Side-chain replacements in a minibinder against a cyclase family protein

The target was a cyclase family protein.

Target sequence: MPPQRLFAPLVVMDLSSHAHDHADYQVSMEDIAAWEKLNGAIPPGAVVMAYTGWCSRWNEPKAYRNADAKGAMHFPGYGEDAAKFLVEARQIVGLGIDTLSIDYGVSPNYPVHRFVLAHGVYQLENVANLNLVPATGAQVVVAPLKVEGGSGAPVRILALVH

Starting binder sequence: RERRFEEFDRRFDRVAEEANRDPDNDPSGIRIVMLTAWIKFDPDDNWEALIEMMKEAIKALKEWAKENGVDLSELVEILREILRARQ

Backbone model:
Amino acid sequence: MPPQRLFAPLVVMDLSSHAHDHADYQVSMEDIAAWEKLNGAIPPGAVVMAYTGWCSRWNEPKAYRNADAKGAMHFPGYGEDAAKFLVEARQIVGLGIDTLSIDYGVSPNYPVHRFVLAHGVYQLENVANLNLVPATGAQVVVAPLKVEGGSGAPVRILALVH
Amino acid sequence: RERRFEEFDRRFDRVAEEANRDPDNDPSGIRIVMLTAWIKFDPDDNWEALIEMMKEAIKALKEWAKENGVDLSELVEILREILRARQ
């Protein structure tokens, strides 16, 4: 398993057409397979990002959280099998998404969170501007700006497109 | 209030702006896209492990820049200053 990296190859899966009108969308093994058919295998040590289009809601907090009457939030995330494949078969170092969580909003018990953390894969949430990054060929620099107690912190991420 | 980190953030913006001004005619040939995010590590996050990851990232970035003929010296210096501020 490649060591954790804050400078790594960057992969962006554009799933915005699949997630359109599907707030409970889960990134699937089919999504990954189709992406790799067009772009080649995800390299070991990559950071993988899903672009769902959800980031367009960022300036409307109610629409971004998308909570129903019971307070459950509906937004896309990764399916369990997809996340497991990326970690185990592609040896990624980071998993990101343009929504509030790598688990889809109504996911029970956060299975993707628990899995990737157990394997030392860092999570990037609320990612902006993924529509400006090509599917492959970019590098990413992950620069934590503040690291204090707790499980998350604001971070600056720079995609270097050569 | 994290004024030091906000200053680093502004410096990142400036580096990206300069790199993007004319990417086709820029000697570096690089475009920088700023992504805003929240990061989560293992709940047992080790401060020393994060520092080592940053050191490895700086080393790898310098090597990548050299191999690709791009000038990322300002970005490297910002990362080094962030690293120093945390040690």

All structures and binding outcomes here were computed, not measured.

The likely effect of I39M with R86L in the starting binder was stronger binding. On the binder's strand, I39 had rested against target Y122, L124, A153 and V155. Methionine gave up the packing with A153 but kept the rest, including the backbone hydrogen bond to that residue. In the binder's third helix, R86 had hydrogen bonded to the backbone of target P144 and L145, whereas leucine leaned on target K146. A flexible, unbranched methionine may suit the hydrophobic patch better, but the credit could belong to either replacement. This variant became the template, the best design so far and the base for further changes.

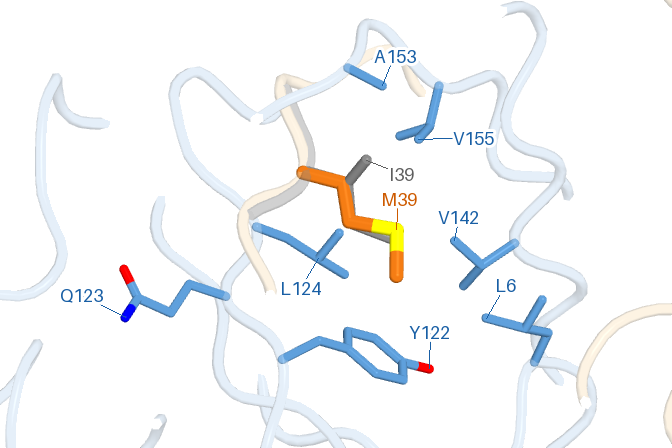
Binder I39M near target Y122, L124, A153 and V155, with the old side chain in gray, the new one in orange and target residues in blue. Throughout, dashed lines are the polar contacts of just the one model drawn; the text follows the consensus of the predictions, so the two can differ.

Adding I30S, R31M, M39I and I82V to the template was expected to make binding much weaker. Binder R31 had hydrogen bonded to the backbone of target L132, which methionine did not do, although it stayed paired with target V161. Shortening binder I82 to valine loosened its contact with target L145. Isoleucine at 39 recovered its earlier contacts, and loop position 30 remained at the margin. The lost hydrogen bond and thinner packing were plausible causes, though neither was tested alone. The template stayed as it was.

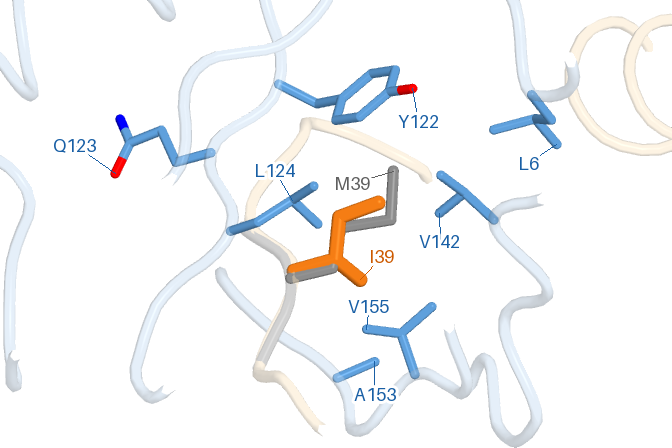
Binder M39I among target Y122, L124, A153 and V155.

For T36Q, the predicted effect on binding was essentially null. Threonine and glutamine at this strand position made the same backbone hydrogen bond with target A128. That bond needs no particular side chain, which probably explained why one polar residue could stand in for another. The replacement was not kept.

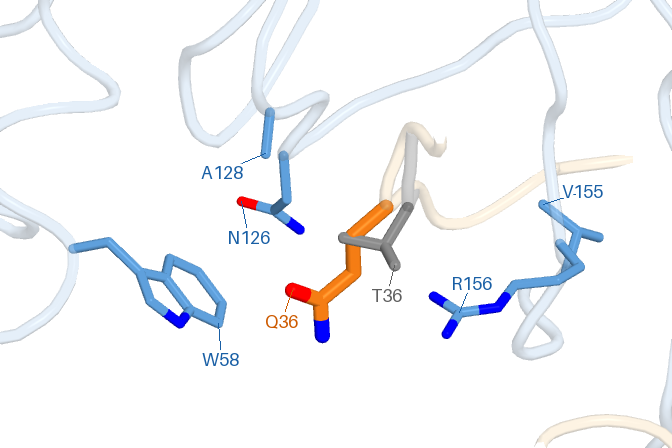
Binder T36Q beside target N126, A128 and R156.

A37L with A57I gave a far worse binder in the prediction. Binder A37 had sat against target V127 while pairing its backbone with target V155, and A57, in the binder's second helix, had touched target L6. The variant could not be placed reliably on the target, so there were no new contacts to interpret. Both replacements added bulk where only a methyl group had been, making crowding a reasonable guess. Both were dropped.

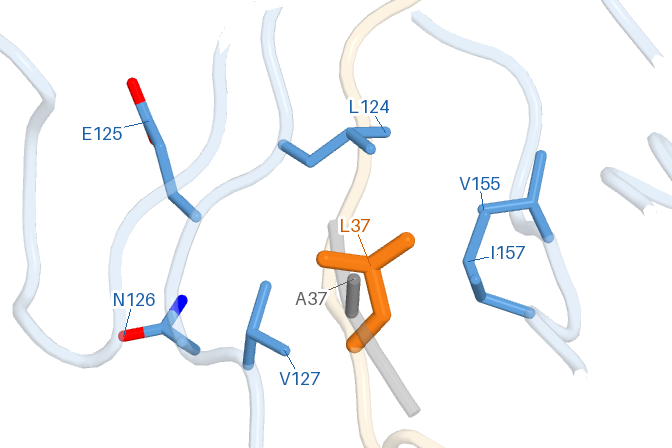
Binder A37L with target L124, V127, V155 and I157.

L35F with L61M had a neutral influence on modelled binding. On the binder's strand, L35 had contacted target V127, N129 and I157, and the phenylalanine ring also reached A128, V133 and A159. Methionine at 61, in the second helix, retained leucine's contacts with target F7 and V141. Both sites seemed to accept another hydrophobic residue, but the wider reach brought no net gain, and the template was unchanged.

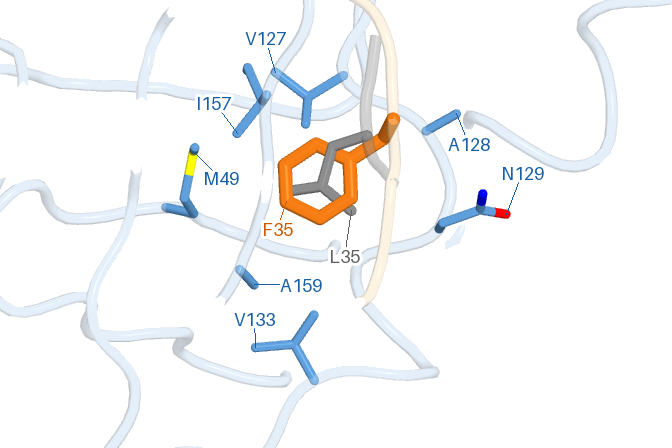
Binder L35F among target V127, N129, V133, I157 and A159.

Computationally, the variant carrying S28V and F41V bound less well than the template. Both positions lay in binder loops. The backbone of S28 had hydrogen bonded to target H162, and valine only brushed that residue. F41 had grazed target L117, Y122 and S151, while V41 formed a backbone hydrogen bond with S151. The lost bond or the missing ring may have cost more than the new bond returned. Neither replacement was carried forward.

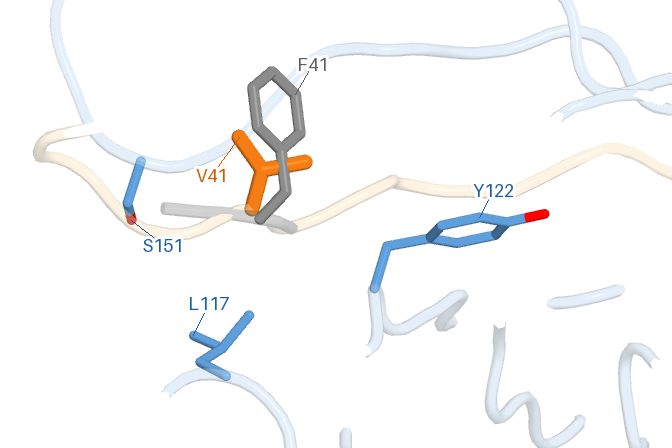
Binder F41V near target L117, Y122 and S151.

The likely result of G29N, L35F, A60V and N68T together was binding neither stronger nor weaker. Phenylalanine at 35 again reached further, this time to target A128, L130 and A159. In the binder's second helix, V60 added target Q4 to the existing contact with F7, while T68 lost the contact asparagine had made with target H162. Loop position 29 stayed peripheral. Gains and losses may have cancelled, or each may have mattered little. The template was retained.

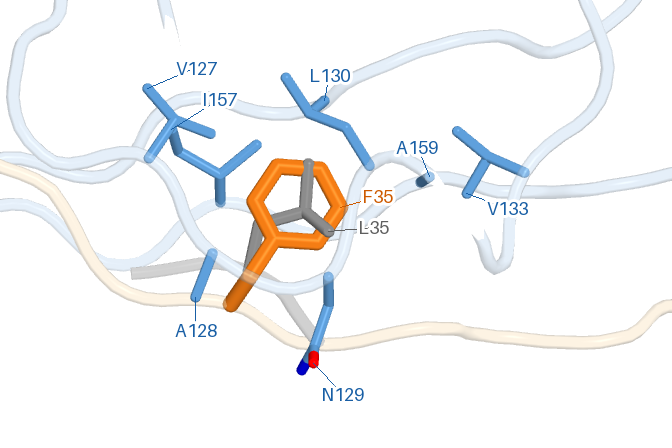
Binder L35F with target V127, A128, L130, I157 and A159.

Adding L35M alone was predicted to make binding tighter. Methionine kept leucine's contacts with target V127, N129 and I157, including the backbone hydrogen bond to I157, and extended to A128, L130, V133 and A159. Phenylalanine had covered nearly the same surface without benefit, so reach alone was not the explanation. Possibly the slender, flexible chain settled into this largely hydrophobic site with less strain than a branched or aromatic one. This variant became the template.

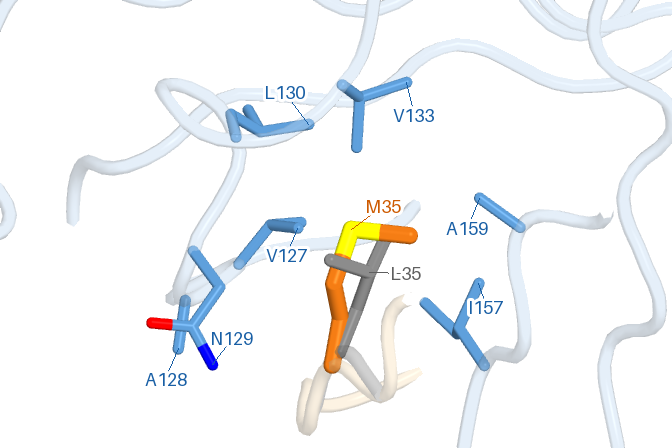
Binder L35M among target V127, L130, V133, I157 and A159.

For M35A with T36S, the computed effect on binding was about nil. Binder A35 retained the backbone hydrogen bond with target I157 but packed only against A128. Binder T36 had bonded to the backbone of target A128 and lain against R156, whereas serine made only glancing contacts. The contacts did not explain why so much could be lost at no evident cost, and the result cautioned against thinking that position 35 had to be filled. The template kept M35 and T36.

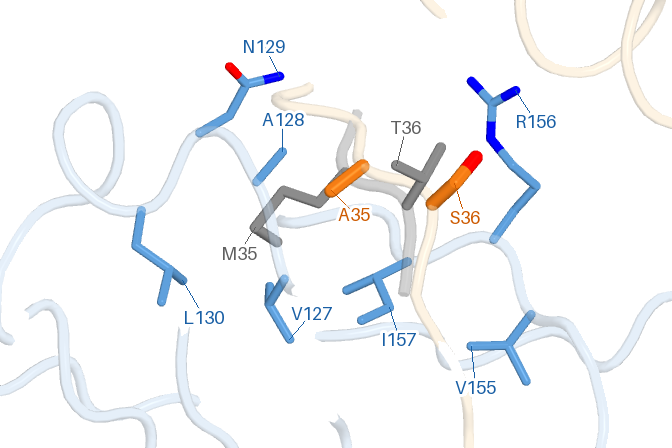
Binder M35A and T36S near target V127, A128, R156 and I157.

G29Q with F41L gave no real change in predicted binding. Binder position 29 skimmed target H162 as either glycine or glutamine. F41, which in this template lay against target G152, became a leucine loosely adjacent to target L117, Y122 and S151. These loop side chains appeared to contribute little as they stood, and neither replacement was adopted.

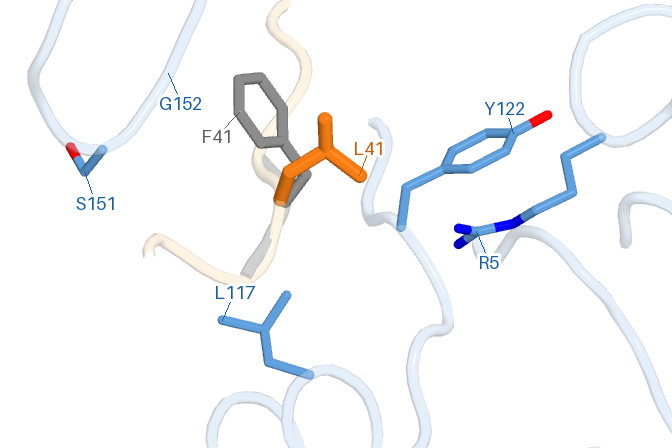
Binder F41L beside target L117, Y122, S151 and G152.

M39S, within the binder's strand, disfavored binding in the model. Serine kept the backbone pairing with target A153 and the contact with V155, and even added a hydrogen bond to the A153 backbone. However, it no longer reached target Y122 and L124, and binder M35 also lost contact with target N129 and V133. This single replacement suggested that position 39 needed hydrophobic bulk, for which an extra hydrogen bond was a poor substitute. M39 stayed.

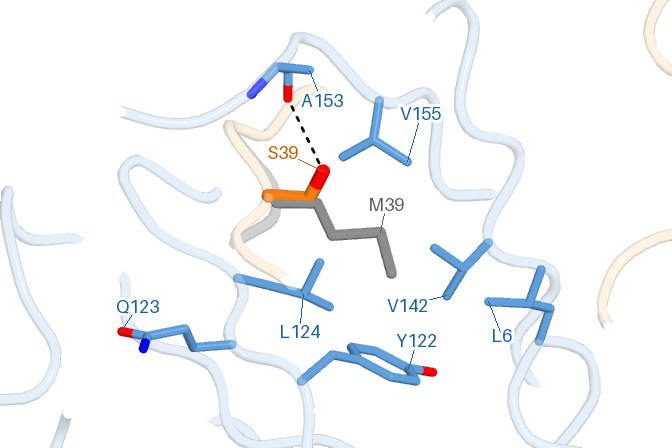
Binder M39S among target Y122, L124, A153 and V155.

Computationally, the variant carrying only A37L bound far less well than the template. Alanine had fitted against target V127 with its backbone bonded to target V155. Leucine lost both interactions and instead met target W58 and A128 in a shifted pose, while binder M35 came away from target A128, N129 and V133. Apparently there was no room for leucine while the strand lay in its original place. This replacement was enough for a large predicted loss without A57I, and it was discarded.

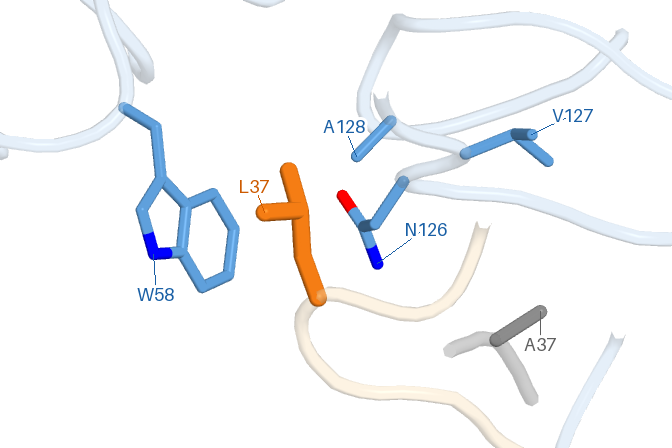
Binder A37L near target W58, V127 and A128, with the old binder laid onto the new pose.

The likely effect of L50E with L86A was weaker binding. In the binder's second helix, L50 had rested on target P144, and glutamate found no lasting partner. Neighboring binder M54 also moved off P144 and onto target A143. Position 86 made only slight contact before and after. A charged carboxylate is a poor match for a proline ring, so L50E was the likelier cause, though it was not isolated. The template kept both leucines.

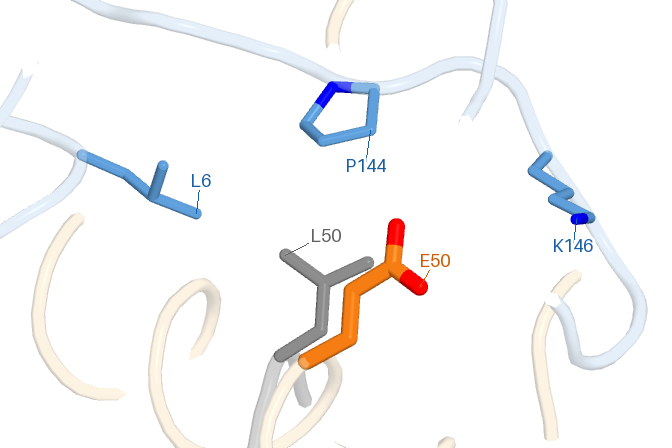
Binder L50E near target L6, P144 and K146.

Adding W38R and L50M was expected to leave binding much the same. On the binder's strand, W38 had covered target G152, A153 and P154. Arginine stayed against A153, hydrogen bonded to the G152 backbone and preserved the backbone pairing with target E125. Methionine at 50 held on to target P144 and also reached V147, consistent with that site accepting a different nonpolar side chain. The variant was not taken forward.

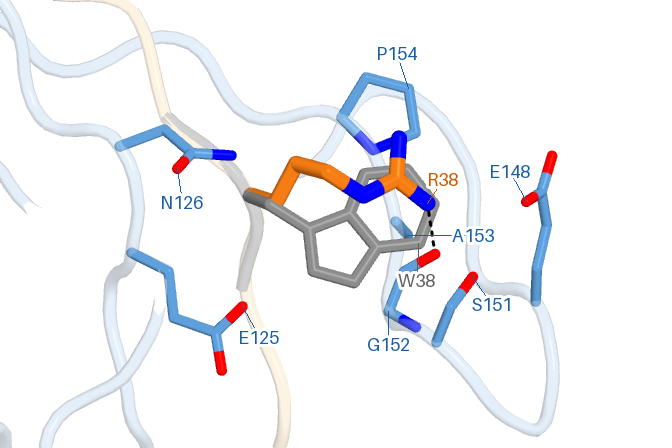
Binder W38R with target E125, G152, A153 and P154.

For W38R alone, the predicted effect was again null. Here arginine retained only the backbone hydrogen bond with target E125, and the tryptophan's contacts with target G152, A153 and P154 were gone. The main chain therefore seemed to matter more at this position than the large aromatic ring did. W38 remained in the template.

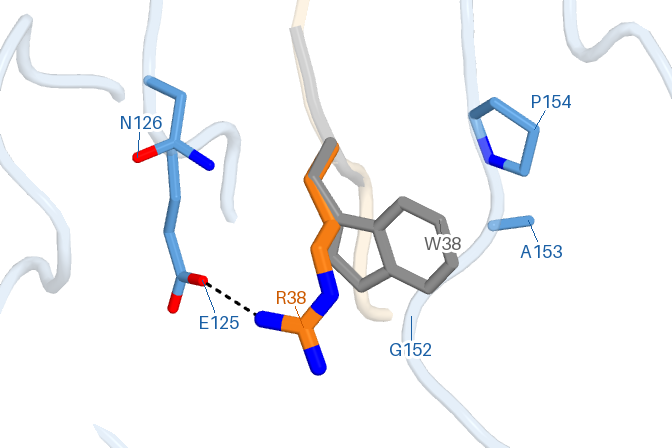
Binder W38R beside target E125, N126, G152 and P154.

W47K with L72I produced no appreciable change in modelled binding. In the binder's second helix, lysine lay against target V147 as tryptophan had, presumably through the hydrocarbon part of its chain. Binder loop residue 72 went from a faint contact with target L160 to no consistent one. Neither original side chain looked essential, but the template was left alone.

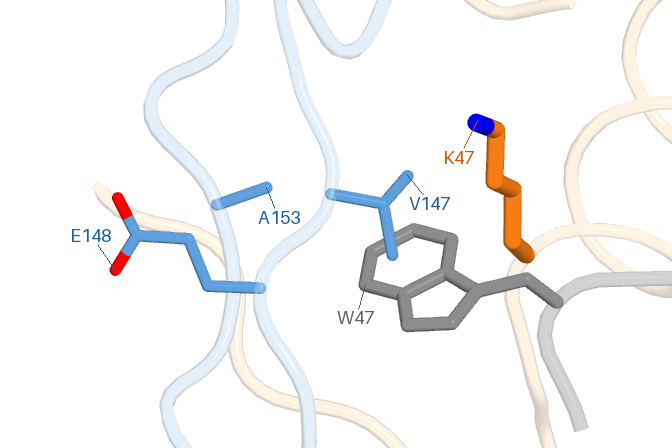
Binder W47K near target V147, E148 and A153.

M35R with W47V strongly disfavored predicted binding. Arginine at 35 kept the backbone bond to target I157, but of methionine's broad packing only the contact with target A128 survived. Next door, binder T36 lost its backbone hydrogen bond with A128. Valine at 47 still touched target V147. Since alanine at 35 had shed the same packing without evident harm, the more plausible trouble was a long, charged side chain disturbing the strand at a hydrophobic site, although a share for W47V could not be excluded. Both were rejected.

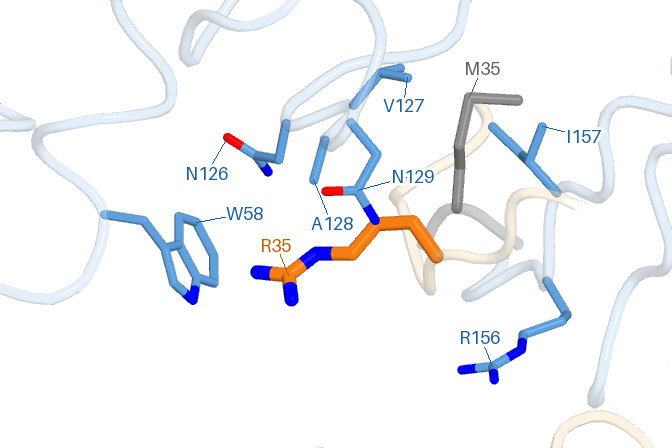
Binder M35R with target V127, A128, N129 and I157.

Computationally, the variant carrying F12L, F41Y, W47T and A60G bound better than the template. In the binder's first helix, leucine at 12 kept phenylalanine's contacts with target R156 and L158. The other replacements loosened contacts: Y41 left target G152 and only skirted L117, Y122 and A153, T47 eased off target V147, and G60 eased off target F7. Elsewhere, binder D9, M34 and A37 gained packing against target L145, L158 and L124, respectively. Smaller side chains may have let the binder settle more closely, but no single replacement could be credited. All four were kept.

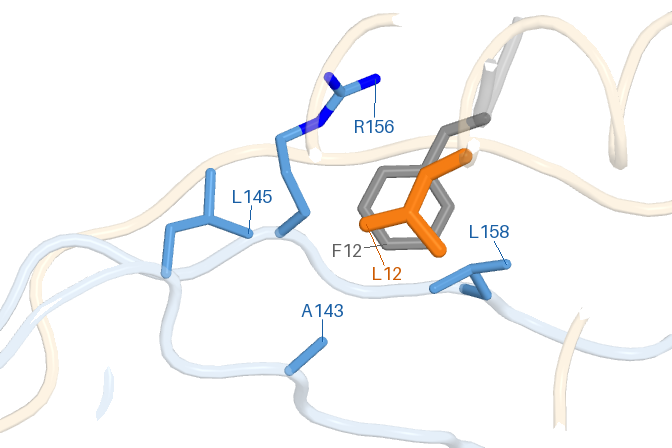
Binder F12L among target A143, L145, R156 and L158.

That variant was the best overall, with a confidently modelled interface and far better predicted binding than the starting binder. It carried F12L, L35M, I39M, F41Y, W47T, A60G and R86L.

Final binder sequence: RERRFEEFDRRLDRVAEEANRDPDNDPSGIRIVMMTAWMKYDPDDNTEALIEMMKEAIKGLKEWAKENGVDLSELVEILREILRALQ

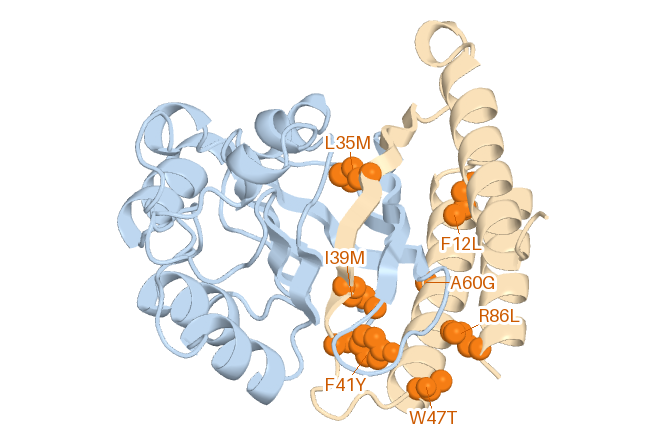
The final complex, with the target in pale blue, the binder in pale orange and the side chains that differ from the start as orange spheres.

Taken together, the predictions favored a binder built around a strand, residues 31 to 40, whose backbone paired with target A153 to V161 on one side and Q123 to A128 on the other. On that strand, they favored a small alanine at 37 against target V127 and a sizeable hydrophobic residue such as methionine at 39 against target Y122, L124 and V155. At 35, methionine did better than leucine, although alanine was tolerated alongside T36S. Positions 36 and 38 were more permissive.

Around the strand, the best model placed nonpolar binder residues on nonpolar target ones: L12 on L158, L50 on P144, and L61 on F7 and V141. It also had salt bridges from binder K40 to target E125, from binder D9 and D13 to target R156, and from binder E56 to target R5, though those binder positions were never varied. Tryptophan was not needed at 47. The predictions argued most clearly against leucine's bulk at 37 and a small polar residue at 39 and, on the less certain evidence of combined replacements, against charge at 35 or 50.